Nanobody variants against a bacterial HEPN domain-containing protein

The target was a bacterial HEPN domain-containing protein, and the sequence used may represent one domain of it. Its site was a mostly helical surface that mixed aromatic and aliphatic side chains with polar and charged ones.

Target sequence: MISVAELDNIARARIEDAKVLLTAGRYDGATYLCGYAVEVALKARICRTLNWTEFPSTGNEFQAYRSFQTHELDVLLRLSGQEARTKQNYFSLWNAVAIWKVESRYNVVGTVQQPDATAMIQAAEELVAVL

Starting binder, a nanobody (VHH) of 122 residues: EVQLVESGGRLVRTGGSLRLSCAASGFTVSRASMGWFRQAPGKEREVVAAIYVFNNSLWHADSVKGRFTISRDNAKNTVYLQMNSLKPEDTAVYYCAAYARSPLTLILHEYWGQGTQVTVSS

The structures here were predicted and every binding outcome was computed from them, with nothing measured. Numbering runs sequentially along each chain and follows no antibody scheme.

At the start, the binder's Ser33 in CDR1 hydrogen-bonded to target Asn95, while its framework residues Phe37 and Val47 rested against target Phe91 and Gln88. In CDR2, Tyr52 and Phe54 lay against the site, and Trp59 covered target Glu83, Ala84, Lys87 and Gln88. CDR3 contributed Tyr99, Arg101, Ile107 and Glu110. Each design was made by replacing residues in the incumbent, the best binder up to that point, and was compared with it.

Design 1. The predicted change in binding for Ser33Tyr was a decrease. The CDR1 serine had hydrogen-bonded to target Asn95, and with tyrosine the binder could not be placed reliably. The ring was probably too large for a position where a short side chain already reached the target.

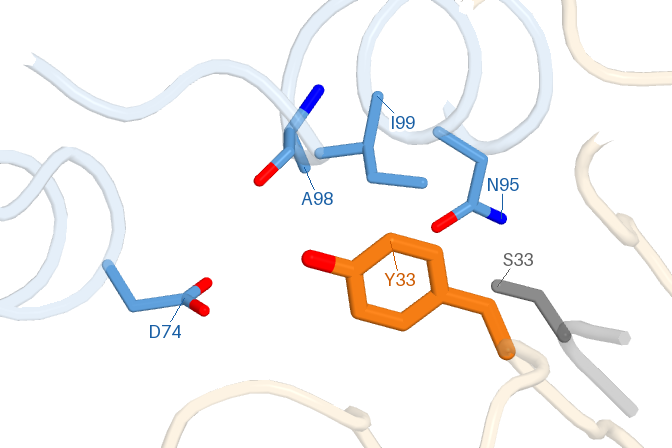
Ser33Tyr near target Asp74, Asn95, Ala98 and Ile99, with the old side chain in gray, the new one in orange and target residues in blue. Here and below, any dashes link polar atoms that lie close in one sampled model; the discussion ignores those that don't recur across predictions.

Design 2. Introducing Phe54Tyr gave a large improvement in predicted binding. The CDR2 phenylalanine had rested against target Asp74, Ala98 and Ile99. Tyrosine kept those contacts and added hydrogen bonds to target Asp74 and Trp94. Its hydroxyl apparently satisfied polar groups beside the ring at no cost in packing. This design became the incumbent.

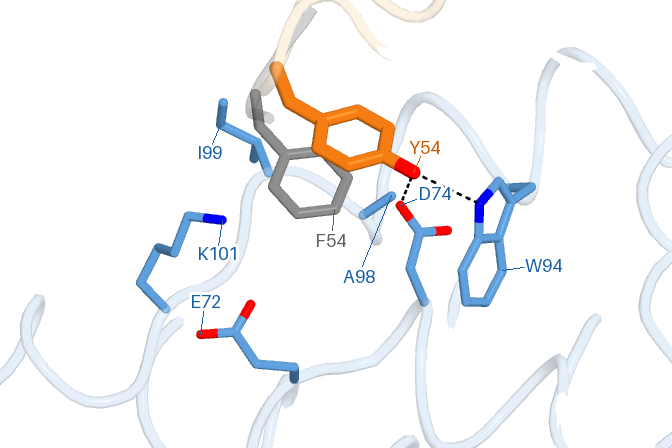
Phe54Tyr with nearby target residues, including Asp74, Trp94, Ala98 and Ile99.

Design 3. With Tyr99Trp, modelled affinity was severely compromised. The CDR3 tyrosine had lain against target Ser92, Asn95 and Ala96, whereas tryptophan met Phe91 and Asn95 in a shifted pose. Binder Ala50 gained contact with target Phe91, but the salt bridge from binder Arg101 to target Asp116 broke. The larger ring seemed to fit only by displacing the binder.

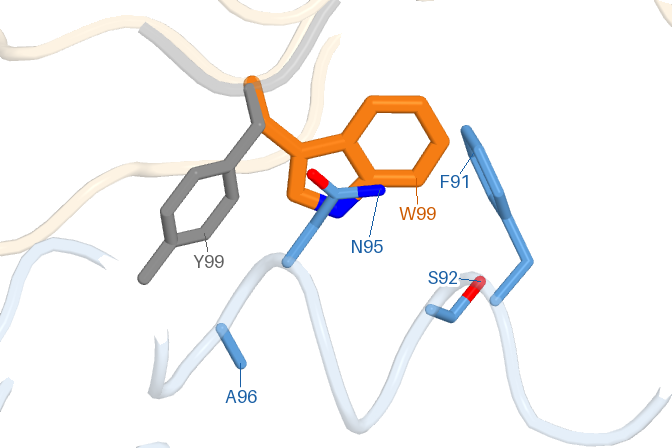
Tyr99Trp beside target Phe91, Ser92, Asn95 and Ala96, with the old binder laid onto the new pose.

Design 4. The sequence containing Ala98Ile was predicted to bind far more loosely. This CDR3 alanine had only grazed target Phe91, and the variant yielded no dependable model of the complex. So faint a contact did not explain the loss, although a branched side chain may have crowded the base of the binder's own loop.

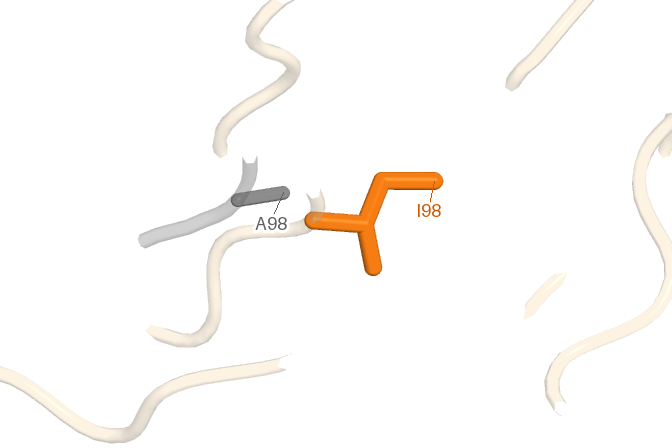
Ala98Ile in the binder, with no target residue close enough to be drawn.

Design 5. As a result of Tyr52Asp, computed affinity fell. The CDR2 ring had spanned target Lys87, Phe91, Trp94 and Asn95, and the replacement put a negative charge near target Asp74. Binder Tyr54 lost its hydrogen bonds to target Asp74 and Trp94 and its contact with target Ala98. Repulsion and lost packing likely outweighed a new backbone hydrogen bond between binder Val47 and target Gln88.

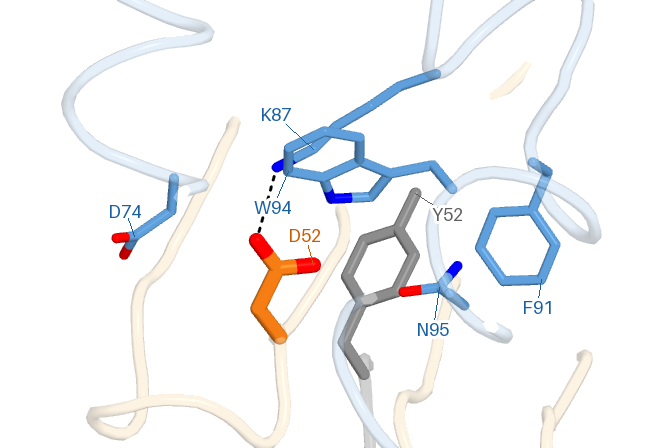
Tyr52Asp among target Asp74, Lys87, Phe91, Trp94 and Asn95.

Design 6. The binder bearing Val53Pro and Glu110Leu fell far short of the incumbent in the prediction. Val53 in CDR2 had made no consistent target contact, while Glu110 in CDR3 had hydrogen-bonded to target Ser92. No trustworthy pose emerged. Proline may have distorted CDR2, and leucine could not keep the side-chain hydrogen bond, but this design did not separate the effects.

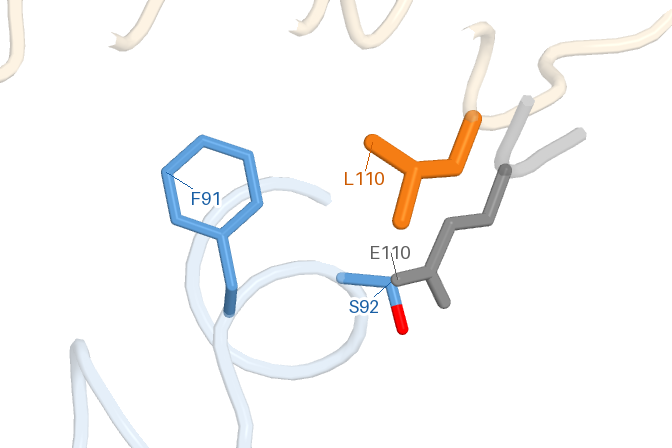
Glu110Leu beside target Phe91 and Ser92.

Design 7. For Val53Tyr, the computed change in binding was an increase. Where valine had found no steady partner, tyrosine brushed target Asn95 and Ile99. The longer side chain may have covered a little more surface, though such light contacts explained the gain only in part. Tyr53 was carried forward with Tyr54.

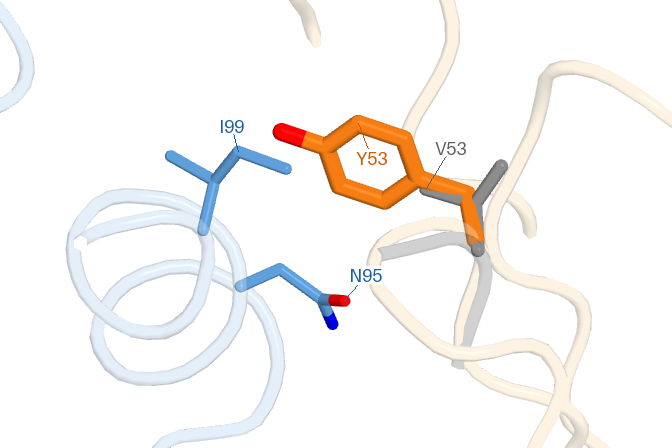
Val53Tyr beside target Asn95 and Ile99.

Design 8. Introducing Ala98Ile into the new incumbent brought a steep decline in predicted binding. As in design 4, the alanine had scarcely reached target Phe91, and isoleucine left the binder's placement uncertain. The repeat supported the inference that this position had little spare room.

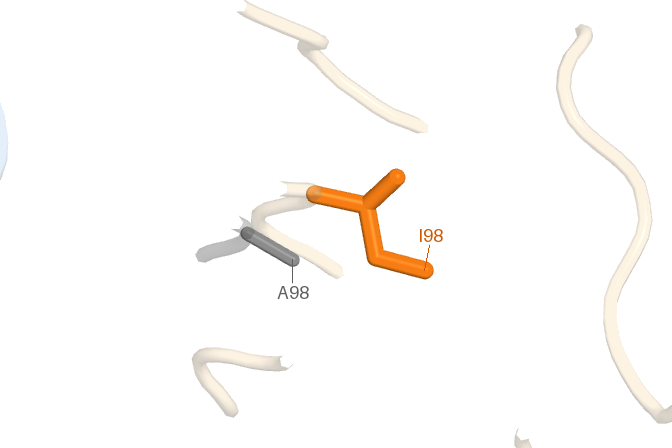
Ala98Ile in the binder, with no target residue within drawing distance.

Design 9. Expected affinity with Tyr52Ile and Tyr99Pro was heavily compromised. Binder Tyr52 had contacted target Lys87, Phe91 and Asn95, and binder Tyr99 had contacted target Ser92, Asn95 and Ala96. Without them the complex could not be modelled with confidence. Removing both rings from the middle of the site was a plausible cause, but neither replacement could be blamed alone.

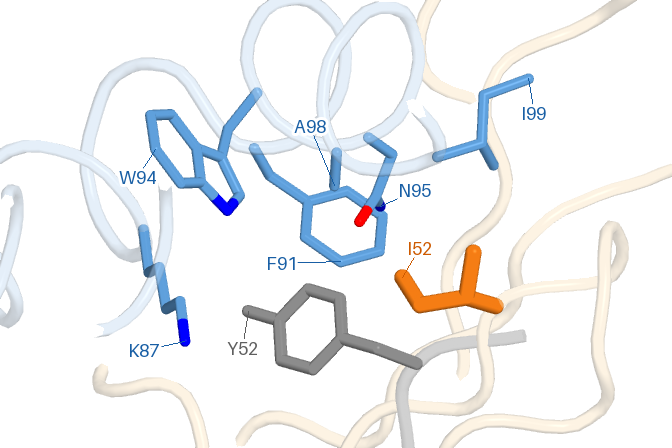
Tyr52Ile with nearby target residues, including Lys87, Phe91, Trp94 and Asn95.

Design 10. The sequence containing Tyr52Phe and Tyr53Trp was modelled as binding much more loosely. Phenylalanine kept the contacts with target Lys87, Phe91 and Asn95, and tryptophan settled against target Ile99, which tyrosine had only brushed. Elsewhere, binder Tyr54 lost the packing it had by then made against target Trp94, and binder Glu110 lost its hydrogen bond to target Ser92. The missing hydroxyl, the added bulk or both may have disturbed the wider fit.

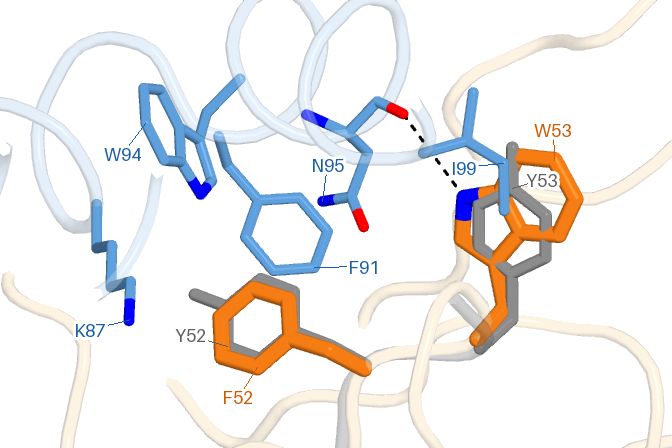
Tyr52Phe and Tyr53Trp near target Lys87, Phe91, Trp94, Asn95 and Ile99.

Design 11. With Leu108Trp and Glu110Leu together, predicted affinity rose. Position 108 in CDR3 only skimmed target Asp116, both before and after. Position 110 exchanged its hydrogen bond to target Ser92 for packing against target Phe91, a natural partner for leucine. That was the clearer structural change, but neither replacement was tested alone. Both entered the incumbent.

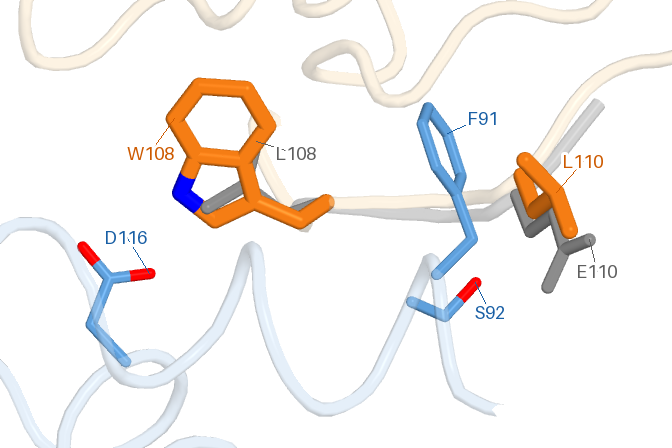
Leu108Trp and Glu110Leu near target Phe91, Ser92 and Asp116.

Design 12. The binder bearing Asn55Ser and Ile107Leu was predicted to underperform the incumbent. Asn55 in CDR2 had hydrogen-bonded to target Asp74, which the shorter serine hardly reached, and binder Tyr54 lost its packing against target Trp94. In CDR3, leucine contacted target Pro115 as isoleucine had. The contacts therefore pointed toward CDR2, although this design alone could not assign the loss.

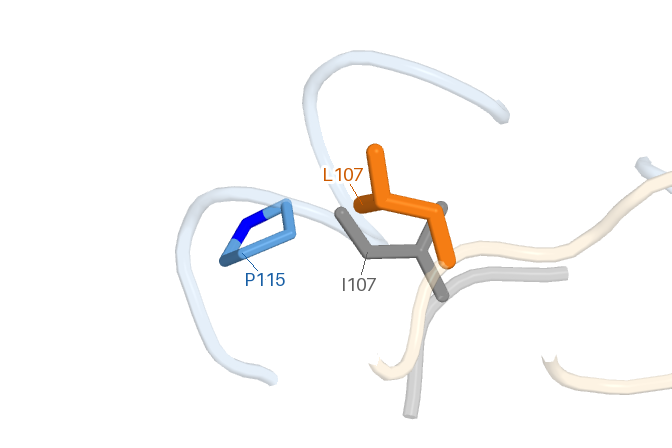
Ile107Leu beside target Pro115.

Design 13. The modelled change in binding for Tyr54Thr was a large decrease. Threonine stayed against target Ala98 and Ile99 and hydrogen-bonded to that alanine's backbone, but gave up the hydrogen bonds and packing with target Asp74 and Trp94. Binder Tyr52 picked up target Trp94, while binder Tyr53 lost target Ile99. A hydroxyl seemed insufficient without the reach and surface of the ring.

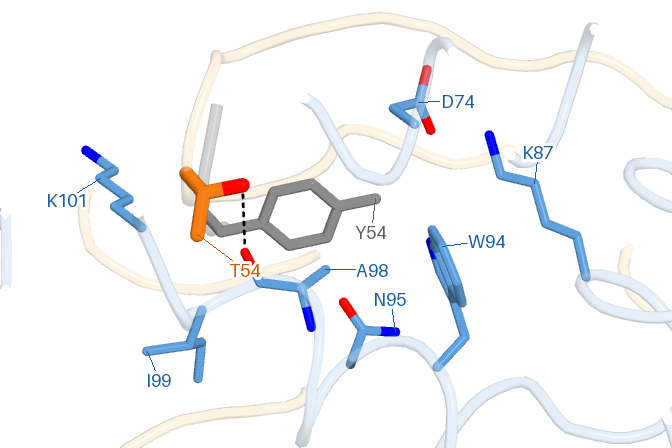
Tyr54Thr with nearby target residues, including Asp74, Trp94, Ala98 and Ile99.

Design 14. Introducing Ile107Leu alone produced essentially no shift in predicted binding. Either isomer lay against target Pro115, suggesting that this contact tolerated a change in branching. The result implicated Asn55Ser in the decline of design 12. The incumbent kept Ile107.

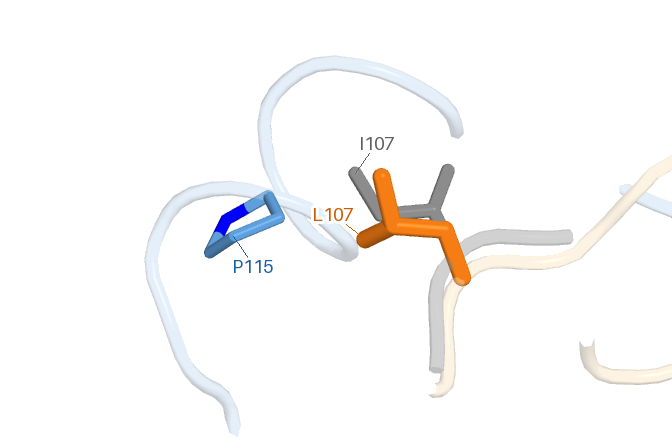
Ile107Leu next to target Pro115.

Design 15. Computed affinity with Tyr99Ile was greatly compromised. Isoleucine touched target Phe91 and Asn95 but lacked the tyrosine's contacts with target Ser92 and Ala96. Tryptophan had made the same exchange in design 3. Since a larger and a smaller hydrophobic residue both fared poorly, the position appeared to depend on the particular shape of tyrosine.

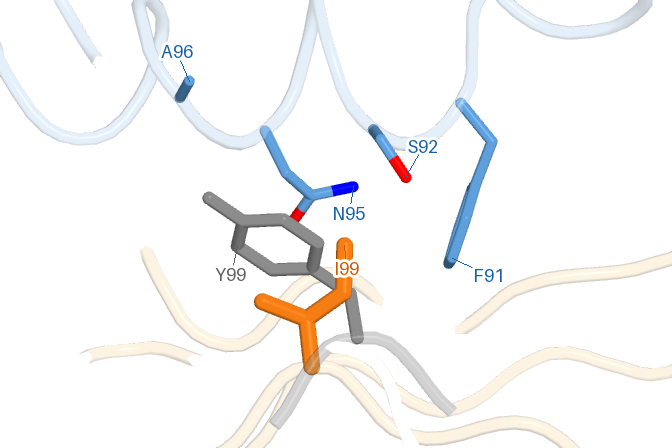
Tyr99Ile beside target Phe91, Ser92, Asn95 and Ala96.

Design 16. The sequence containing Gly35Asn was expected to bind more loosely. The CDR1 glycine had made only marginal contact with target Phe91. Asparagine pressed against that ring, and binder Phe37 lost contact with it. A polar amide was probably a poor substitute for the aromatic partner.

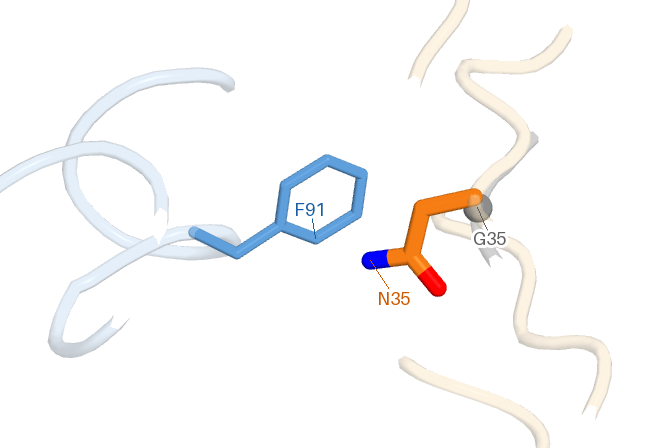
Gly35Asn beside target Phe91.

Design 17. As a result of Tyr54Asp, predicted affinity dropped sharply. The tyrosine's hydrogen bonds and packing around target Asp74, Trp94, Ala98 and Ile99 gave way to contact with target Val102. Binder Tyr52, Tyr53 and Tyr99 gained contacts with target Trp94, Val102 and Ile99, respectively, without making up the loss. As with threonine, the missing phenol ring was the likely cause, perhaps aggravated by a charge unsuited to target Asp74.

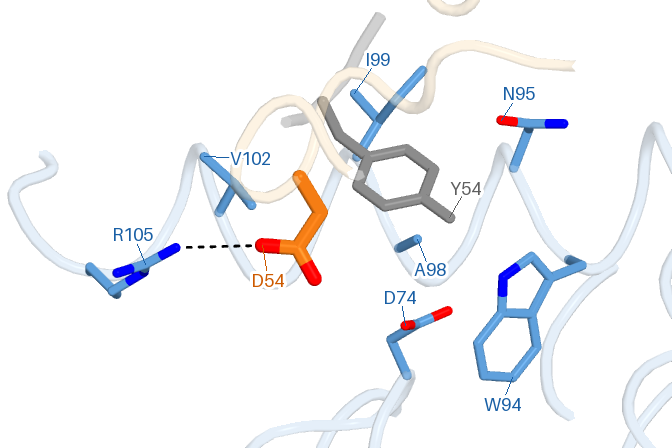
Tyr54Asp with nearby target residues, including Asp74, Trp94, Ile99 and Val102.

The best binder overall was design 11, which differed from the start by Val53Tyr, Phe54Tyr, Leu108Trp and Glu110Leu. Its predicted binding was far better than that of the start, and its interface was modelled with confidence.

Final sequence: EVQLVESGGRLVRTGGSLRLSCAASGFTVSRASMGWFRQAPGKEREVVAAIYYYNNSLWHADSVKGRFTISRDNAKNTVYLQMNSLKPEDTAVYYCAAYARSPLTLIWHLYWGQGTQVTVSS

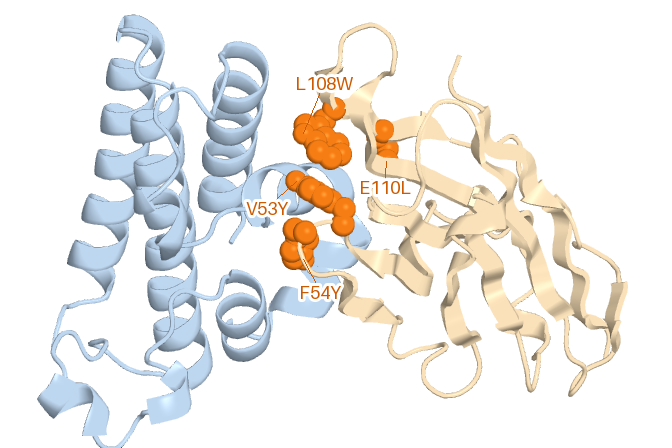
The whole final complex, with the target in pale blue, the binder in pale orange and the side chains that differ from the start as orange spheres.

Taken together, the predictions favored a binder that laid tyrosines along the target surface from Lys87 to Ile99. The clearest preference was for binder Tyr54, which combined ring packing with hydrogen bonds to target Asp74 and Trp94. They also favored binder Tyr52 and Tyr99 around target Asn95, tyrosine over valine at binder position 53, and binder Asn55 as another hydrogen-bonding partner for target Asp74. Target Phe91 appeared to suit nonpolar neighbors such as binder Phe37 and Leu110, although the leucine was favored only as a pair with binder Trp108. Isoleucine or leucine at binder position 107 served against target Pro115. Binder Val47, Trp59 and Arg101, the last paired with target Asp116, remained in the interface but were never varied.

The predictions disfavored enlarging binder Ser33, Gly35 or Ala98, placing aspartate at binder position 52 or 54 near target Asp74, and exchanging the central tyrosines for smaller side chains. Even another aromatic ring was not a safe substitute for them. Proline at binder position 53 or 99 also looked risky, though it was only tried alongside another replacement.